The target was a protein-tyrosine-phosphatase from an unclassified Geomicrobium.

Target sequence: MVAVLFVCLGNICRSPMAEAIFRSQVSEAGLLNEVDIDSAGTGHWHIGKPAHDGTLGLLKQKQIAHDDLIARQVTRDDLKKYDLVIAMDEQNFSDLQNMRKVEDDVEISLLLDYLPEQRDKNVPDPYFTGDFEEVYALISESCENLLADVRNRWLVS

Starting binder: SEAEKARIAAELDVQLDAIDNEIFGYFMQIYNGTIDILATEADAKKLRARIEAIKARAREIESSEMTDYSGWALYAVNLLLARLEELQQ

Every structure and binding outcome here was predicted by computer, and none was measured.

## Round 1

With F24L+Y31F+L79V, the binder was predicted to bind far more weakly. On its first helix, F24 had rested against target H52, Y127 and F132, and Y31 had hydrogen-bonded to target D131. On its third, L79 had touched target F128. The edits shrank two hydrophobic side chains and removed a hydroxyl, but no reliable pose emerged to show which mattered.

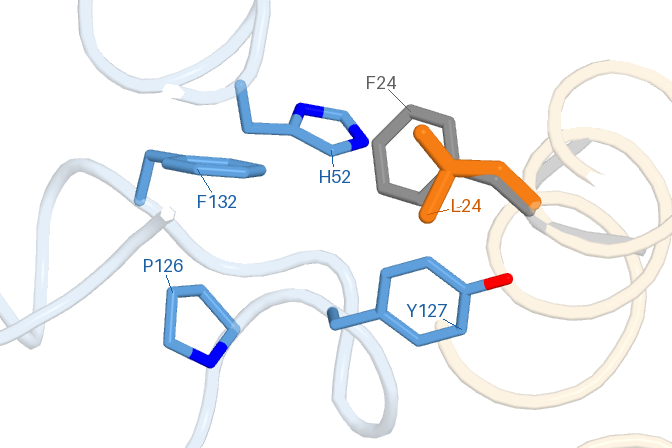
F24L overlaid on the earlier pose, with the old side chain gray, the new one orange, and target H52, P126, Y127 and F132 blue. Dashes in these pictures mark polar contacts in a single prediction; the text goes by what most predictions agree on, which may be fewer bonds.

## Round 2

Y31K+T67I+W72E made the modelled interaction much weaker. On helix 3, binder T67 had no steady partner, but W72 had lain against target W45, H46, Y127 and F128. Trading that broad ring for an acid was a plausible cause, though the edits came together and the new placement was uncertain.

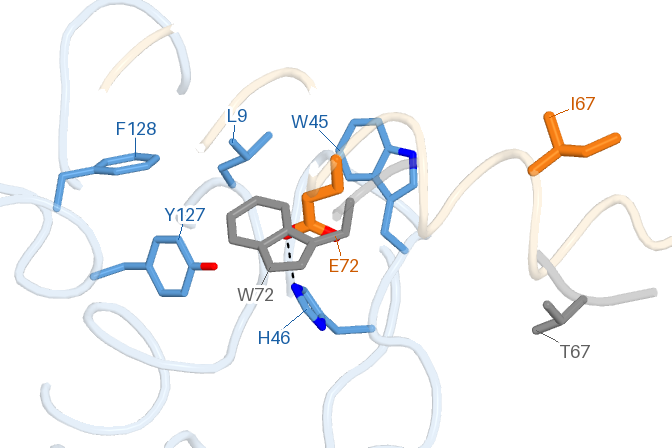
W72E and T67I, with target L9, W45, H46, Y127 and F128.

## Round 3

W72D alone was expected to hurt badly. The binder could no longer be placed with confidence, suggesting that the starting design depended on tryptophan to span the target's aromatic patch. A short, charged aspartate offered little of that surface.

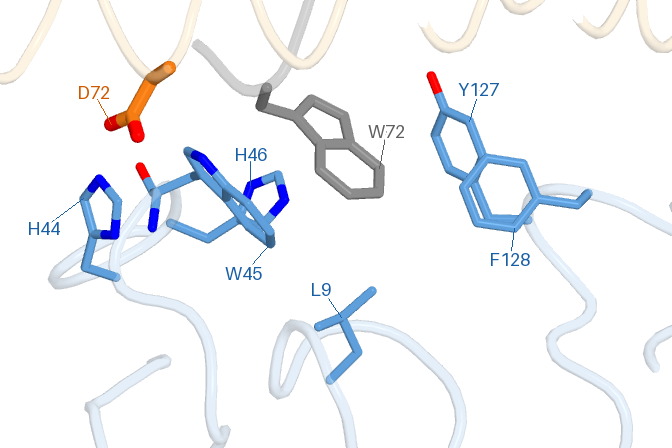
W72D overlaid on the earlier pose, near target W45, H46, Y127 and F128.

## Round 4

Predicted binding also fell steeply with Y31K+W72E. Even with binder T67 left alone, there was no dependable pose. Suspicion again fell on the missing tryptophan, although this pair could not clear the lysine.

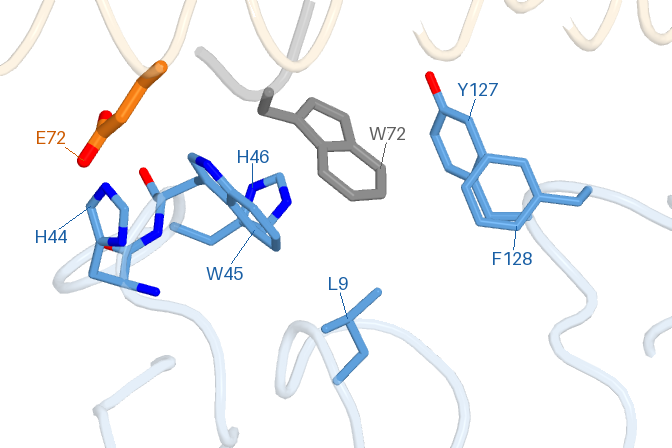
W72E set onto the earlier pose, beside target W45, H46, Y127 and F128.

## Round 5

F27E+Y31W greatly weakened the modelled interaction. Binder F27, on helix 1, had leaned on target Y127 and F128, where a carboxylate would be a poor substitute for a ring. Tryptophan might also have crowded target G130 and D131. With the pose unresolved, both remained guesses.

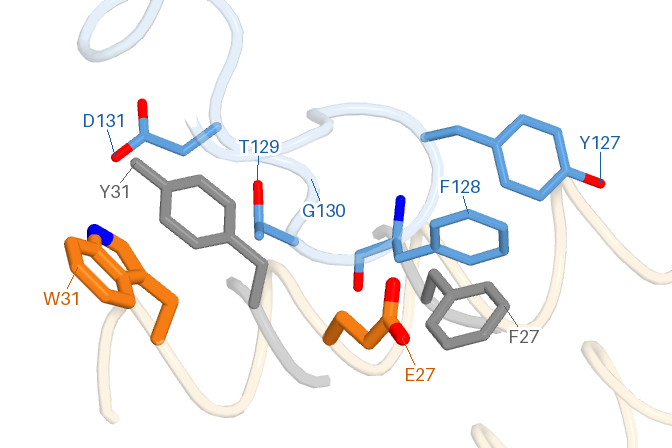
Y31W and F27E overlaid on the earlier pose, with target Y127 through D131.

## Round 6

Y31K by itself was predicted to bind far more tightly, and it became the incumbent. The tyrosine had touched target G130 and hydrogen-bonded to D131. Lysine lost that bond but lay along target T129, G130 and D131, its positive charge probably suiting the acidic neighbor. Elsewhere, binder I23 met target Y127, while binder D17 lost its salt bridge to target K49. In hindsight, this pointed to W72E as the liability in round 4.

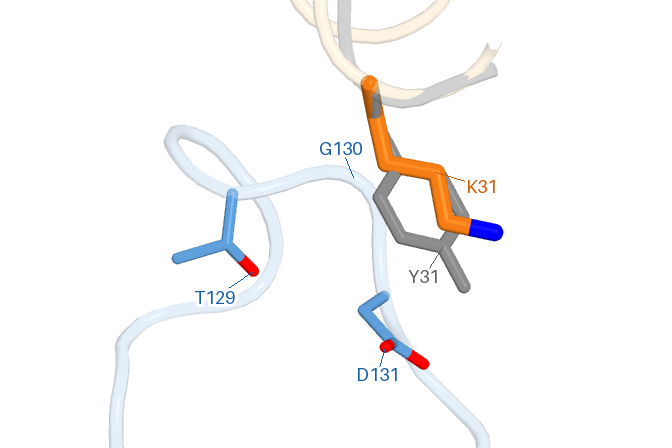
Y31K, with target T129, G130 and D131.

## Round 7

Against the new incumbent, R83Q was expected to hurt. The arginine, on binder helix 3, had only grazed target F128, and glutamine found no lasting partner. Binder K31 also slipped off target G130, so the cost may have been partly indirect.

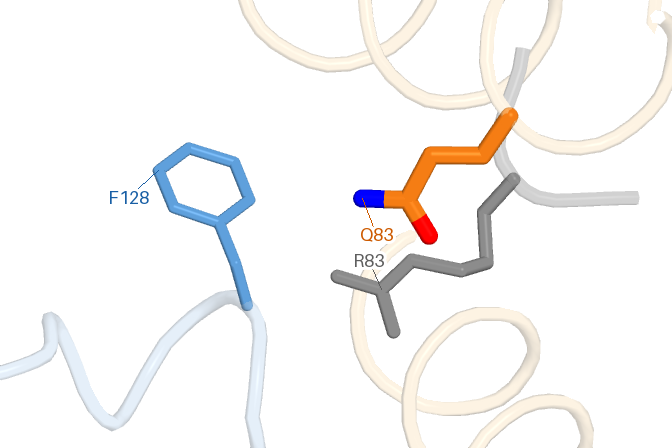
R83Q beside target F128.

## Round 8

The modelled interaction became much weaker with W72F. Phenylalanine kept an aromatic ring, yet the binder had no convincing pose. In this background, the patch around target W45 and F128 apparently needed something particular to tryptophan, perhaps its breadth.

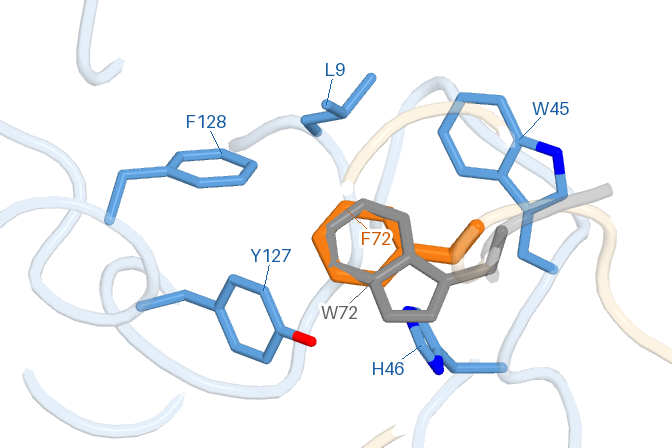
W72F among target L9, W45, H46, Y127 and F128.

## Round 9

E65R+L79R was expected to help, and both helix 3 edits were carried forward. Binder R79 touched target F128 as leucine had, while position 65 had no steady contact before or after. Binder K31 lost touch with target T129. The pair made the binder more positive, but the contacts did not explain the gain.

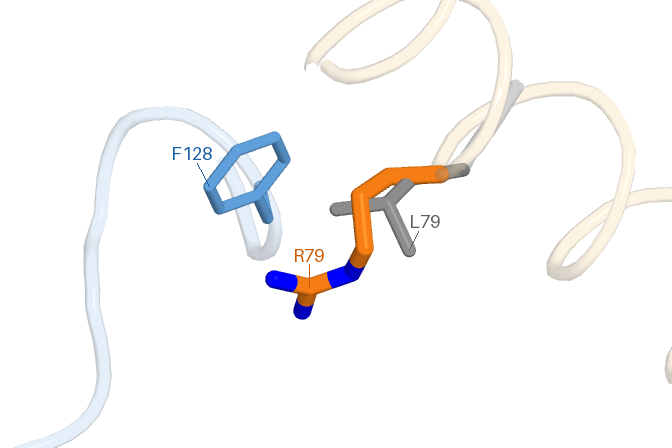
L79R against target F128.

## Round 10

I61V+A76K+R79Q strengthened the modelled interaction and gave the next incumbent. On binder helix 3, A76 had touched only target Y127, whereas the longer lysine reached F128 too, plausibly laying its hydrocarbon stem along the rings. Binder Q79 kept contact with target F128, and position 61, on helix 2, stayed out of the interface.

The surroundings shifted as well. Binder D13 and D17 formed salt bridges with target K49, and binder F24 gained a backbone hydrogen bond with target Y127. Binder Y69 left target K49, and binder W72 let go of target H46 and Y127. No single edit could claim the credit.

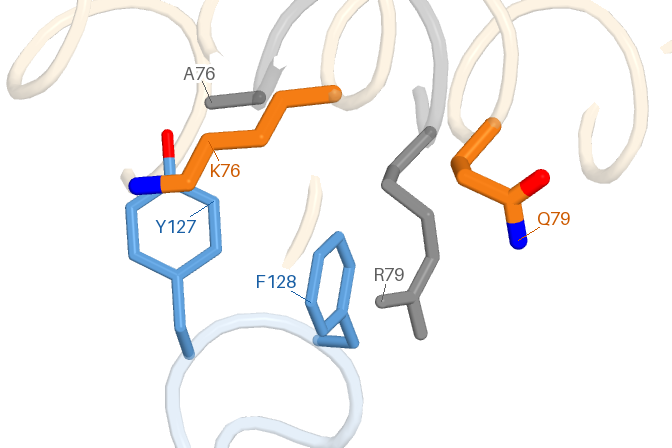
A76K and R79Q, with target Y127 and F128.

## Round 11

With D20E, the binder was predicted to bind more weakly. Its helix 1 aspartate had nestled against target Y127 and hydrogen-bonded to it. Glutamate retained only a backbone hydrogen bond. The charge was the same, so the extra methylene probably spoiled the fit.

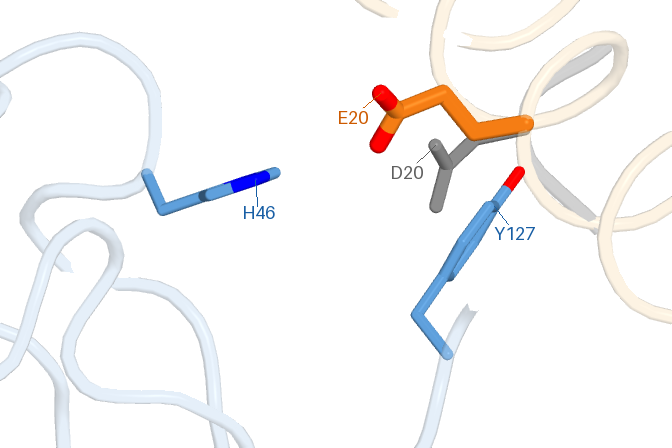
D20E near target H46 and Y127.

## Round 12

F27M lowered the predicted affinity. The binder's phenylalanine had spanned target Y127 and F128, but methionine reached only F128. A flexible hydrophobic chain seemed an incomplete replacement for a flat ring.

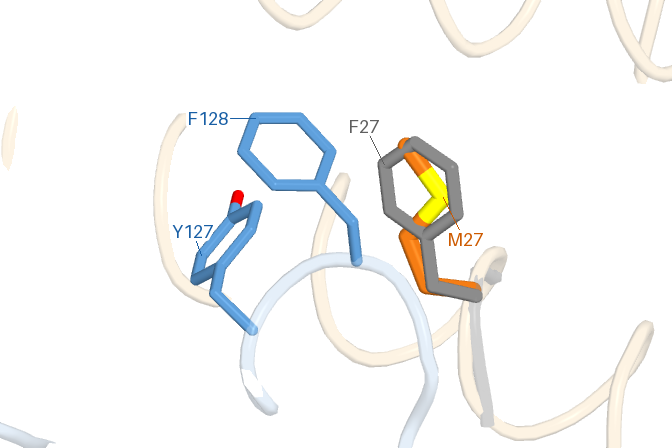
F27M beside target Y127 and F128.

## Round 13

F24M+F27Y left the modelled interaction far weaker. Binder M24 kept target H52 and Y127 but lost F132 and the backbone hydrogen bond, while binder Y27 kept both its aromatic partners. Binder M28 also parted from target G130, and binder R65 and D68 lost the packing they had by then made against target W45. The local losses suggested position 24, but neither edit was tested alone.

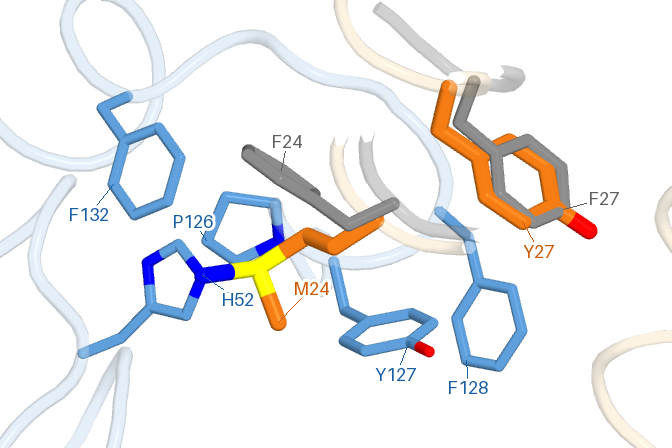
F24M and F27Y, with target H52, P126, Y127, F128 and F132.

## Round 14

W72D came up again, and this time it was predicted to bind more tightly and was kept. The incumbent's tryptophan had touched target L9, W45 and F128. Aspartate sat against target W45 and hydrogen-bonded to it.

Why the reversal from round 3? Binder W72 had already withdrawn from target H46 and Y127, and binder K76 now covered target Y127 and F128. The large ring had probably become dispensable, leaving room for a polar partner to target W45.

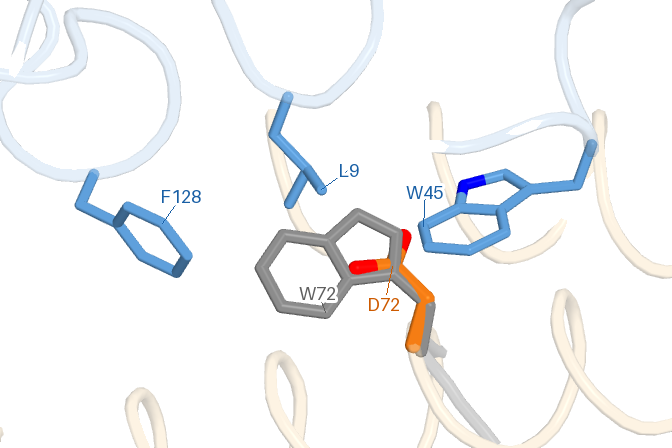
W72D, with target L9, W45 and F128.

## Round 15

S64Y was expected to hurt severely. The serine, on binder helix 3, had just brushed target H44, and tyrosine made no stable contact. Binder D13 lost its salt bridge to target K49, and hydrogen bonds vanished between binder F24 and target Y127 and between binder R65 and the target's W45 backbone. Such scattered losses suggested that the bulky ring had shifted the whole binder.

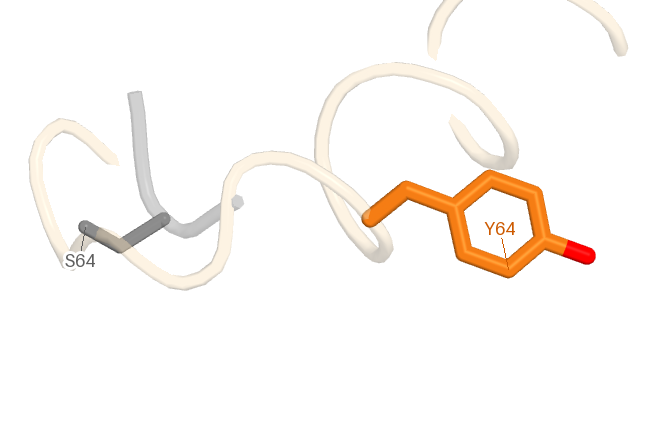
S64Y, with the old binder overlaid on the new pose and no target residue near enough to draw.

## Round 16

With F24Y+K31E, predicted binding was much weaker, and the incumbent stood. No trustworthy pose remained. The added hydroxyl may have fitted poorly among target H52, Y127 and F132, and glutamate may have been repelled by target D131, but the effects could not be separated.

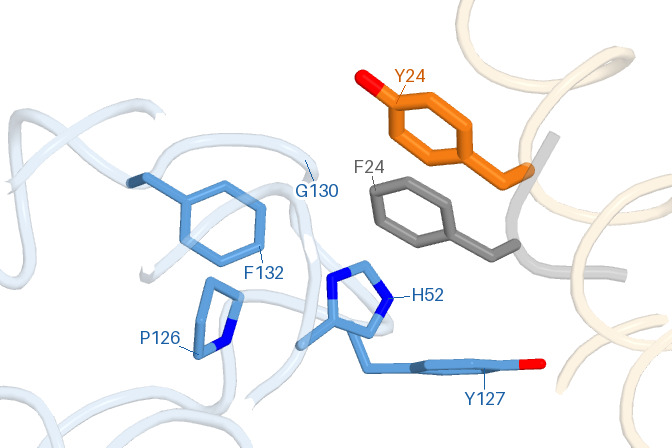
F24Y overlaid on the earlier pose, with target H52, P126, Y127, G130 and F132.

## What the predictions favored

The best design came from round 14. It carried Y31K+I61V+E65R+W72D+A76K+L79Q and was predicted to bind far more tightly than the start, with a confidently modelled interface.

Final binder: SEAEKARIAAELDVQLDAIDNEIFGYFMQIKNGTIDILATEADAKKLRARIEAIKARAREVESSRMTDYSGDALYKVNQLLARLEELQQ

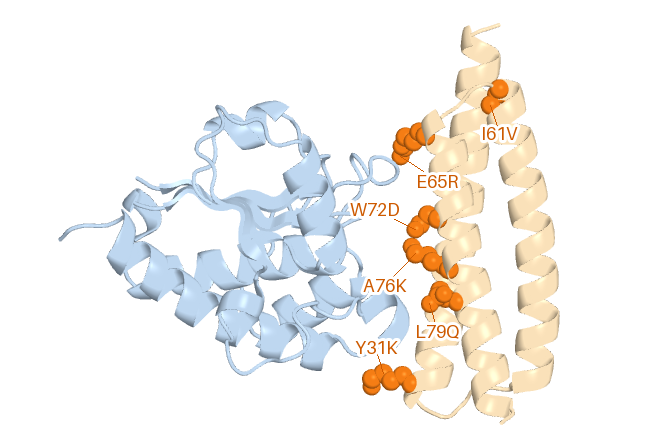
The final complex, with the target pale blue, the binder pale orange and side chains changed from the start as orange spheres.

The predictions favored a binder that surrounded target Y127 and F128. On helix 1, that meant a short hydrogen-bonding acid at 20, hydrophobic I23, and phenylalanines at 24 and 27. To either side, binder D13 and D17 paired with target K49, and lysine at binder position 31 suited target G130 and D131.

On helix 3, the favored design set Y75, K76 and Q79 against target F128, while binder R65, D68, Y69 and D72 gathered around target W45. Position 72 depended on context, preferring tryptophan early and aspartate once the neighboring contacts had rearranged.

The changes to avoid in the binder, by these predictions, were a longer acid at 20, methionine at 27, a bulky ring at 64 and glutamine in place of R83. Replacing F24 or putting an acid at 27 or 31 also looked unfavorable, though those edits were only seen in combination with others.